The target was bacterial adenylate kinase: MSYRYLFLGPPGAGKGTQADLIALEIGVPHISTGAMLREQVARDTELGRTVKAMMASGNLVPDDLVVAMLADRLEREDAVPGFILDGFPRTRPQAVALDALLGEDGLDQVVSLVVPEEEIVRRITGRRSCAEGHVYHVTDRPPKVEGICDVDGLPLFQRSDDTEEVVRNRLAVYRLKTAPLIEYYADILVEVDGVGTVDDIRNRIIEVL

The starting design was a 76-residue minibinder: DEYDALFEVLLEAFAEVAENIRRRNPNFTEETYDELKDSWLEFLAIILGDDDEDYEFIREFREELESPEIKRKFLQ

Folding the sequences together gives this model.
Amino acid sequence: MSYRYLFLGPPGAGKGTQADLIALEIGVPHISTGAMLREQVARDTELGRTVKAMMASGNLVPDDLVVAMLADRLEREDAVPGFILDGFPRTRPQAVALDALLGEDGLDQVVSLVVPEEEIVRRITGRRSCAEGHVYHVTDRPPKVEGICDVDGLPLFQRSDDTEEVVRNRLAVYRLKTAPLIEYYADILVEVDGVGTVDDIRNRIIEVL
Amino acid sequence: DEYDALFEVLLEAFAEVAENIRRRNPNFTEETYDELKDSWLEFLAIILGDDDEDYEFIREFREELESPEIKRKFLQ
Repeated sequence: MSYRYLFLGPPGAGKGTQADLIALEIGVPHISTGAMLREQVARDTELGRTVKAMMASGNLVPDDLVVAMLADRLEREDAVPGFILDGFPRTRPQAVALDALLGEDGLDQVVSLVVPEEEIVRRITGRRSCAEGHVYHVTDRPPKVEGICDVDGLPLFQRSDDTEEVVRNRLAVYRLKTAPLIEYYADILVEVDGVGTVDDIRNRIIEVL
Repeated sequence: DEYDALFEVLLEAFAEVAENIRRRNPNFTEETYDELKDSWLEFLAIILGDDDEDYEFIREFREELESPEIKRKFLQ
């Protein structure tokens, strides 16, 4: 098993985009916890029905559920050469559980995207959307007319989740819960500069794998 | 559509749990409802990823549970 990777990074760092691109390039699945849950529920699998029963009972045990979904996913043929994990683990207890699941070999490498906090705040708080979902950024990709969507002429607005207060709270949670994984995985962790174009960042990641 | 499927399952399961608690507890209040809502939002924050689409999903689910239409079903 040669390509057992974990991608870490703060919200807004572009972690999922890079995981998709790298997974495609090296021929392994990009595995995310949210995507697994959504797929299991949408396909009404046995595991998806177990999730529904757990929720209906009110006995919510999220870490056990993620480990079970991941165990099932990693047994599939496409994951035998390796995989890229994204979104789990995000805490030290989850990292311990993942290591127990993976056994003696564990992860081969952890890629941590590094983006300054103020850059993430700028990226997210500068985002503007219309009701039809067209996205702009006040400095990086502005509309032709301030406050107006180029495509449909609808007003642009800042989503409630993109305010500075919300973004800084998401970053604080990341620092508290996820940043300890940098030390936990120190022996196999590489930091990659997450500032630049999508292709620049992808090339930096490829160079260190 | 996978988000839509998950949303429906969660809403149905939440409603079932809330109704079961309400039937068993004559002191079911808005505080009881809000505590249940908050526990489910915390569950979602753990089980889903941390990308923008997951965060948006949790927000939309919270807004649905906070809507007067849904609350009136349990808080009479």

The site had two characters. The binder's first two helices covered a largely nonpolar target surface around Leu37, Val41, Met55, Leu60 and Pro62. The following loop and third helix brought acidic side chains to the target's Lys15, Arg127, Arg159 and Arg170. All structures and effects on binding described here were computed, not measured. Below, replaced residues are the binder's, and the partners they touched are the target's.

The first design combined Glu2Asp, Leu48Pro, Asp54Trp and Tyr55Glu. Glu2 had touched Arg38 and Ala42, Leu48 Gly34 and Arg90, and Tyr55 Asp161, Val166 and Arg170, while Asp54 had formed a salt bridge with Arg38. The set was predicted to diminish binding sharply. No reliable complex emerged, though losing a salt bridge and putting an acid near Asp161 were plausible costs.

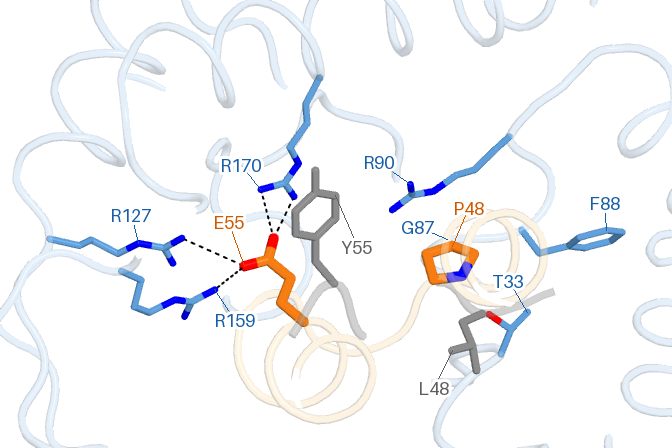
Leu48Pro and Tyr55Glu near Thr33, Arg90 and Arg170, with old side chains gray, new ones orange and target residues blue. These views use one predicted model apiece and draw its polar contacts as dashes; some don't hold up in repeat predictions, and the text doesn't count them.

Next came Asn25Asp, Ala45Pro, Asp52Glu and Asp54Tyr. Asn25 had no lasting partner, Ala45's backbone had hydrogen-bonded to Arg90, Asp52 had paired with Arg127 and Arg170, and Asp54 with Arg38. Binding was predicted to diminish greatly, and the binder's position became uncertain. Removing Asp54's charge again may have contributed.

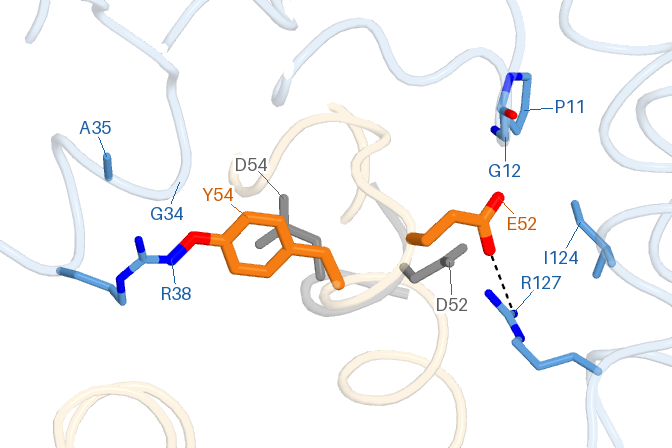
Asp52Glu and Asp54Tyr near the target's Arg38 and Arg127.

Ala13Gln and Ile47Leu altered two nonpolar contacts. Ala13 had rested on Met55, and Ile47 on Leu37, Pro62, Leu65 and Val66, with a backbone hydrogen bond to Thr33. The pair was predicted to diminish binding. Without a dependable model, one could only suspect that the larger, polar glutamine fitted poorly against Met55.

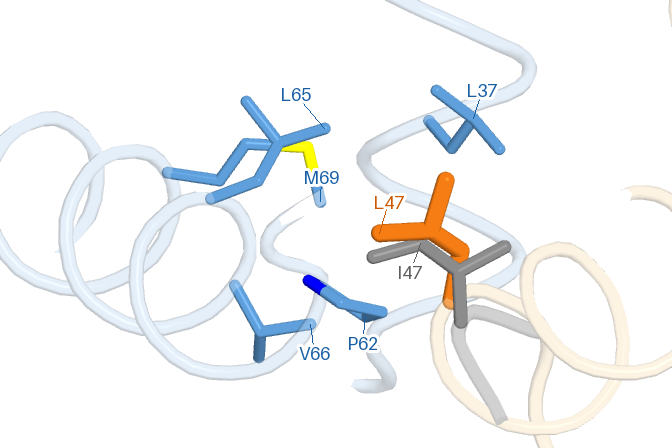
Ile47Leu beside the target's Leu37, Pro62, Leu65 and Val66.

Ile47Lys and Tyr55Glu changed that same isoleucine and the tyrosine lying along Asp161, Val166 and Arg170. They were predicted to diminish binding severely, leaving no trustworthy arrangement. Burying lysine's charge among hydrocarbon side chains was probably costly, although the glutamate could have shared the blame.

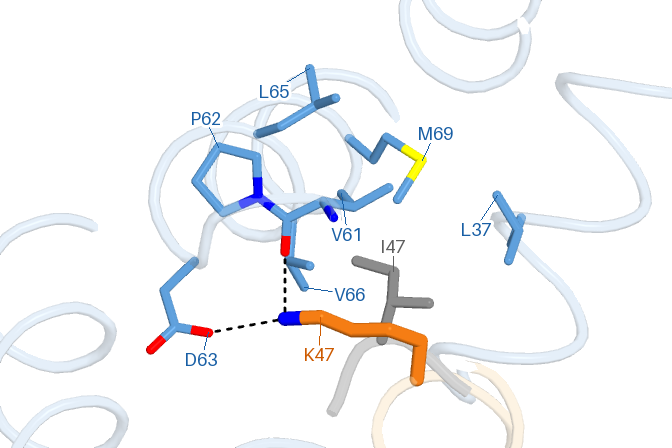
Ile47Lys among the target's Leu37, Pro62, Leu65 and Val66.

Another design joined Val17Leu, Ile46Asp, Ile47Leu and Arg59Gln. Val17 had touched Ala56 and Gly58, Ile46 Pro62 and Arg90, and Ile47 its nonpolar pocket, while Arg59 had formed a salt bridge with Asp161 near the like-charged Arg159. Predicted binding hardly changed, so the starting design remained the running best. Leu17 added Ser57, Asp46 left Pro62, Leu47 touched only Leu37 and Val61, and Gln59 met Asp161 without a salt bridge. Gains and losses may have cancelled.

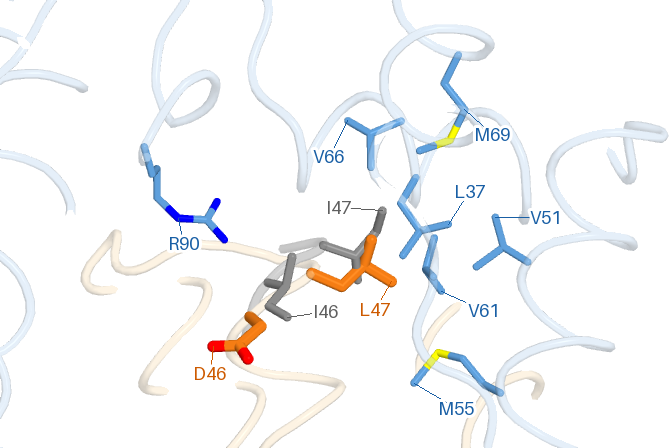
Ile47Leu and Ile46Asp near the target's Leu37, Val61 and Arg90.

Asp52Glu and Glu56Leu replaced the acid bridging Arg127 and Arg170 and the acid paired with Arg159. This design was predicted to diminish binding and could not be placed with confidence. Only Glu56Leu removed a charge, making it the likelier cause.

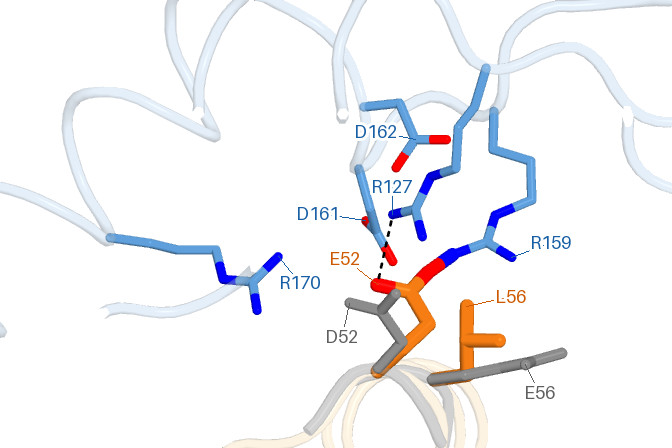
Asp52Glu and Glu56Leu near the target's Arg127, Arg159 and Arg170.

In Glu2Arg with Leu48Tyr, the old glutamate had touched Arg38 and Ala42, and the leucine had sat against Gly34, its backbone bonded to Arg90. Together they were predicted to diminish binding markedly. The complex was too uncertain to interpret, but arginine might have repelled Arg38, and tyrosine might have crowded Gly34.

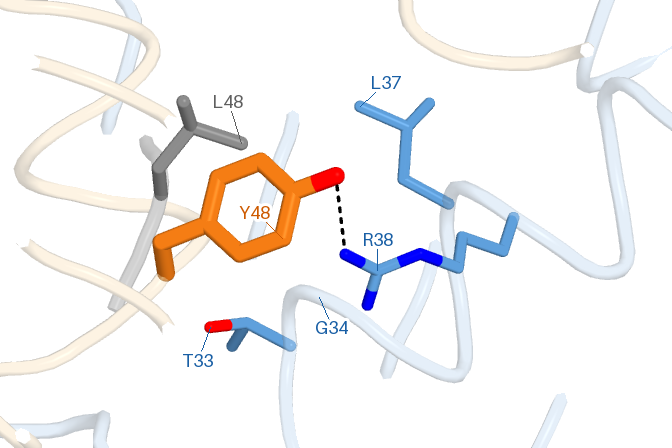
Leu48Tyr beside the target's Thr33, Gly34, Leu37 and Arg38.

Val9Ala and Phe43Ile followed. Val9 had contacted Val41 and Lys52, and Phe43 had spanned Met54, Met55, Leu60, Pro62 and Leu65. The pair was predicted to diminish binding, and no well-defined complex formed. Both side chains shrank, probably leaving nonpolar surface poorly covered.

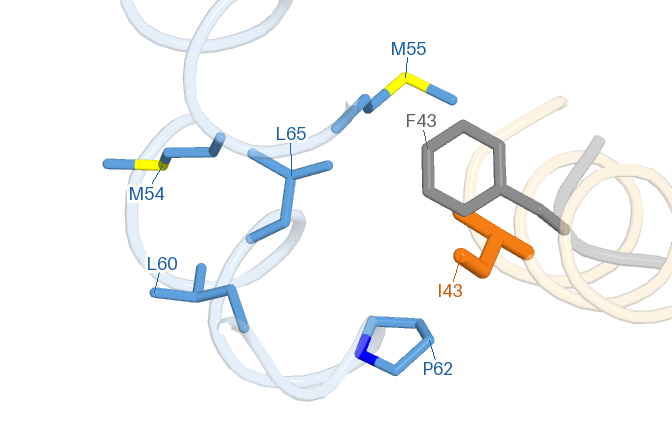
Phe43Ile against the target's Met54, Met55, Leu60, Pro62 and Leu65.

Leu6Ala, Ala13Leu, Asp50Val and Arg59Glu were tried together. Leu6 had lain on Leu37 and Arg38, Ala13 on Met55, and Arg59 on Asp161. Asp50 had paired with Lys15 and contacted Arg90 and Arg170, close to the acidic Asp86. Predicted binding diminished steeply, with no credible placement. Suspects included lost packing at position 6, crowding at 13, an unpaired Lys15 and repulsion from Asp161.

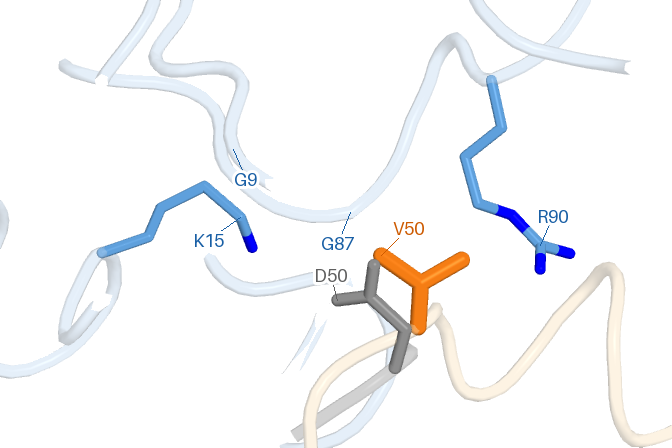
Asp50Val near the target's Lys15 and Arg90.

The next set was Leu6Phe, Glu16Ser, Asp50Ile and Glu56Arg. Leu6 had covered Leu37 and Arg38, Glu16 had only grazed Ala56, and Asp50 and Glu56 had paired with Lys15 and Arg159, respectively. It was predicted to diminish binding strongly. The model was unreliable, but removing one negative charge and reversing another probably suited this basic region badly.

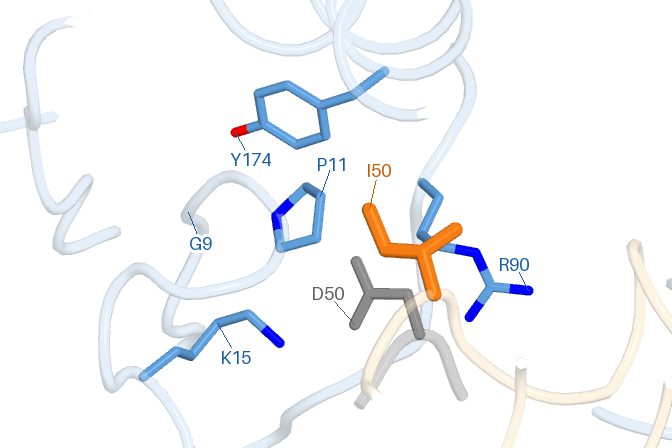
Asp50Ile near the target's Pro11, Lys15 and Arg90.

Tyr3Trp, Val9Phe, Trp40Phe and Ile46Asp made up the following design. Tyr3 had hydrogen-bonded to Arg38, Val9 had touched Val41 and Lys52, Trp40 Met55 and Leu60, and Ile46 Pro62 and Arg90. The combination was predicted to boost binding and became the running best, carrying all four replacements forward. Phe9 reached Gly48 and Met55 as well as valine's partners. Trp3 lay against Arg38 without the hydrogen bond, Phe40 only brushed Leu60, and Asp46 stayed beside Pro62. The binder's Glu16 and Asn20 also engaged Ala56. Broader coverage by Phe9 was an attractive explanation, though its contribution was not isolated.

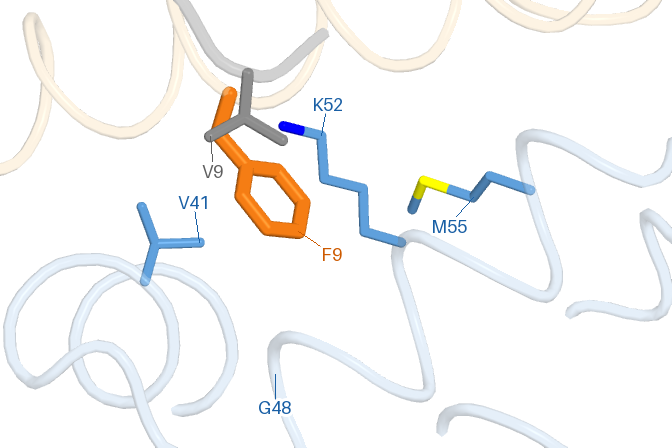
Val9Phe among the target's Val41, Gly48, Lys52 and Met55.

On that new background came Phe9His and Gly49Asp. Phe9 had filled the space among Val41, Gly48, Lys52 and Met55, while Gly49 had skimmed Thr33, Gly34 and Arg90. They were predicted to diminish binding heavily, and the docking became uncertain. Histidine may have been too polar for that patch, or the loop may have needed glycine's flexibility.

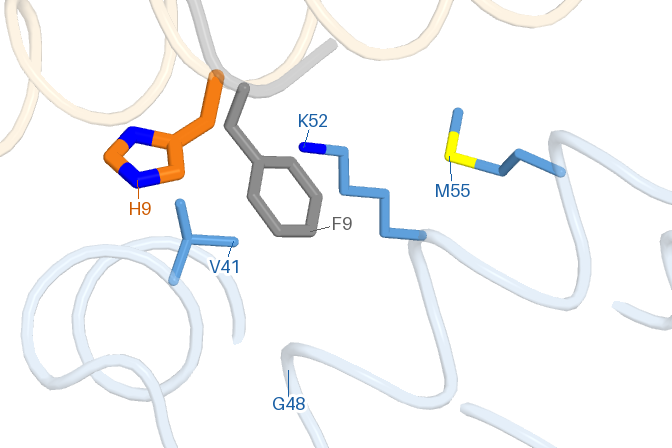
Phe9His among the target's Val41, Gly48, Lys52 and Met55.

Leu6Lys and Val17Ala changed the leucine against Leu37 and Arg38 and the valine against Ala56. Binding was predicted to diminish greatly. Ala17 still reached Ala56, but Lys6 found no stable partner, and the binder's Trp3 lost Arg38. This pointed toward position 6, where a positive charge beside Arg38 was a likely mismatch.

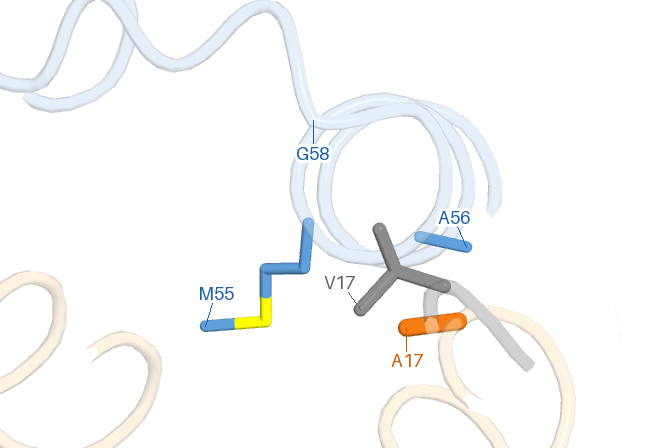
Val17Ala near the target's Met55, Ala56 and Gly58.

Val17Leu and Ile47Leu were then applied to the running best, in which Val17 touched Ala56, and Ile47 touched Leu37, Pro62 and Val66 and bonded to Thr33. The pair was predicted to boost binding, and both entered the running best. Leu17 kept Ala56, Leu47 kept every partner except Val66, and the binder's Phe40 gained Met55, while its Tyr55 lost Asp161 and Val166. These contacts did not clearly explain the gain. Both leucines had appeared in an earlier neutral design, so their value seemed to depend on the surrounding sequence.

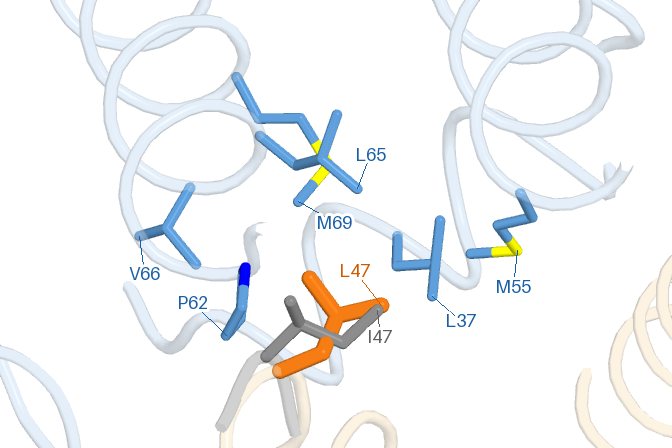
Ile47Leu near the target's Leu37, Pro62 and Val66.

Asp52Glu and Lys73Arg altered the acid between Arg127 and Arg170 and a lysine with no steady partner. Predicted binding stayed about level, and neither was kept. Glu52 retained only the Arg127 bridge, and Arg73 remained unengaged. This tolerance suggested that other replacements had driven the earlier losses involving Asp52Glu.

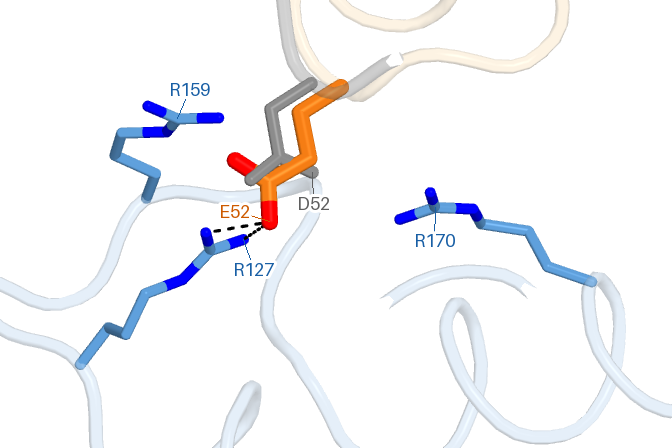
Asp52Glu near the target's Arg127, Arg159 and Arg170.

Ala45Pro and Arg59Gln replaced the alanine whose backbone bonded to Arg90 and the arginine touching Asp161. They were predicted to leave binding essentially unchanged, and the running best stood. Pro45 preserved the backbone bond, and Gln59 lost steady contact. The binder's Asp46 gained a salt bridge to Arg90, while it and Leu48 lost backbone bonds there, apparently an even exchange.

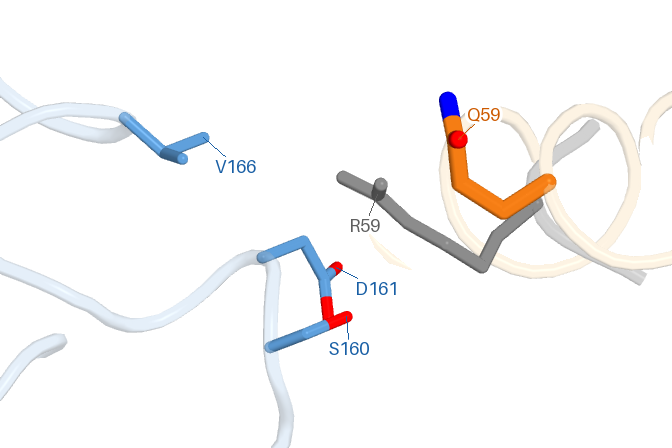
Arg59Gln near the target's Ser160, Asp161 and Val166.

The best design overall carried Tyr3Trp, Val9Phe, Val17Leu, Trp40Phe, Ile46Asp and Ile47Leu. It had a confidently modelled interface and was predicted to bind far better than the start: DEWDALFEFLLEAFAELAENIRRRNPNFTEETYDELKDSFLEFLADLLGDDDEDYEFIREFREELESPEIKRKFLQ

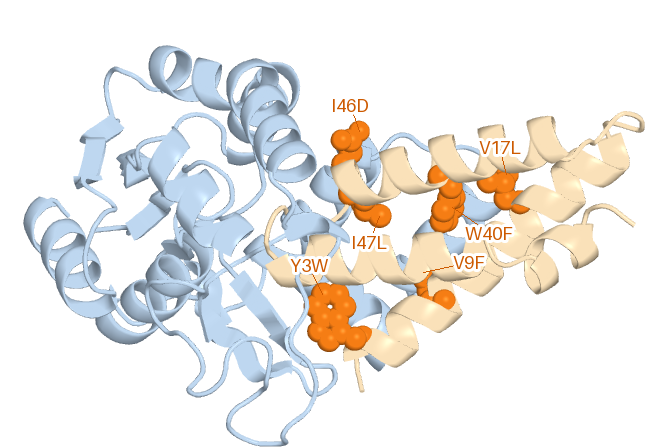
The final complex, with the target pale blue, the binder pale orange and side chains differing from the start as orange spheres.

The predictions favored a broad nonpolar face against the target's Leu37, Val41, Met55, Leu60 and Pro62. On the binder, that meant leucine at 6, phenylalanine at 9 and 43, a small residue at 13, and an aliphatic side chain at 47, with Trp3, Leu17 and Phe40 around the edges. They also favored acids at binder positions 50, 52 and 56, facing the target's Lys15, Arg127 and Arg159, and keeping Asp54, Tyr55 and the Leu48–Gly49 loop, in a stretch whose backbone bonded to the target's Thr33 and Arg90. Binder positions 45 and 59 allowed some variation.

The changes to avoid were positive charge at binder positions 6 or 47, smaller or more polar side chains at 9, a smaller one at 43, and loss of the acids facing the basic patch. Because every design changed several residues, these preferences were inferred from combinations.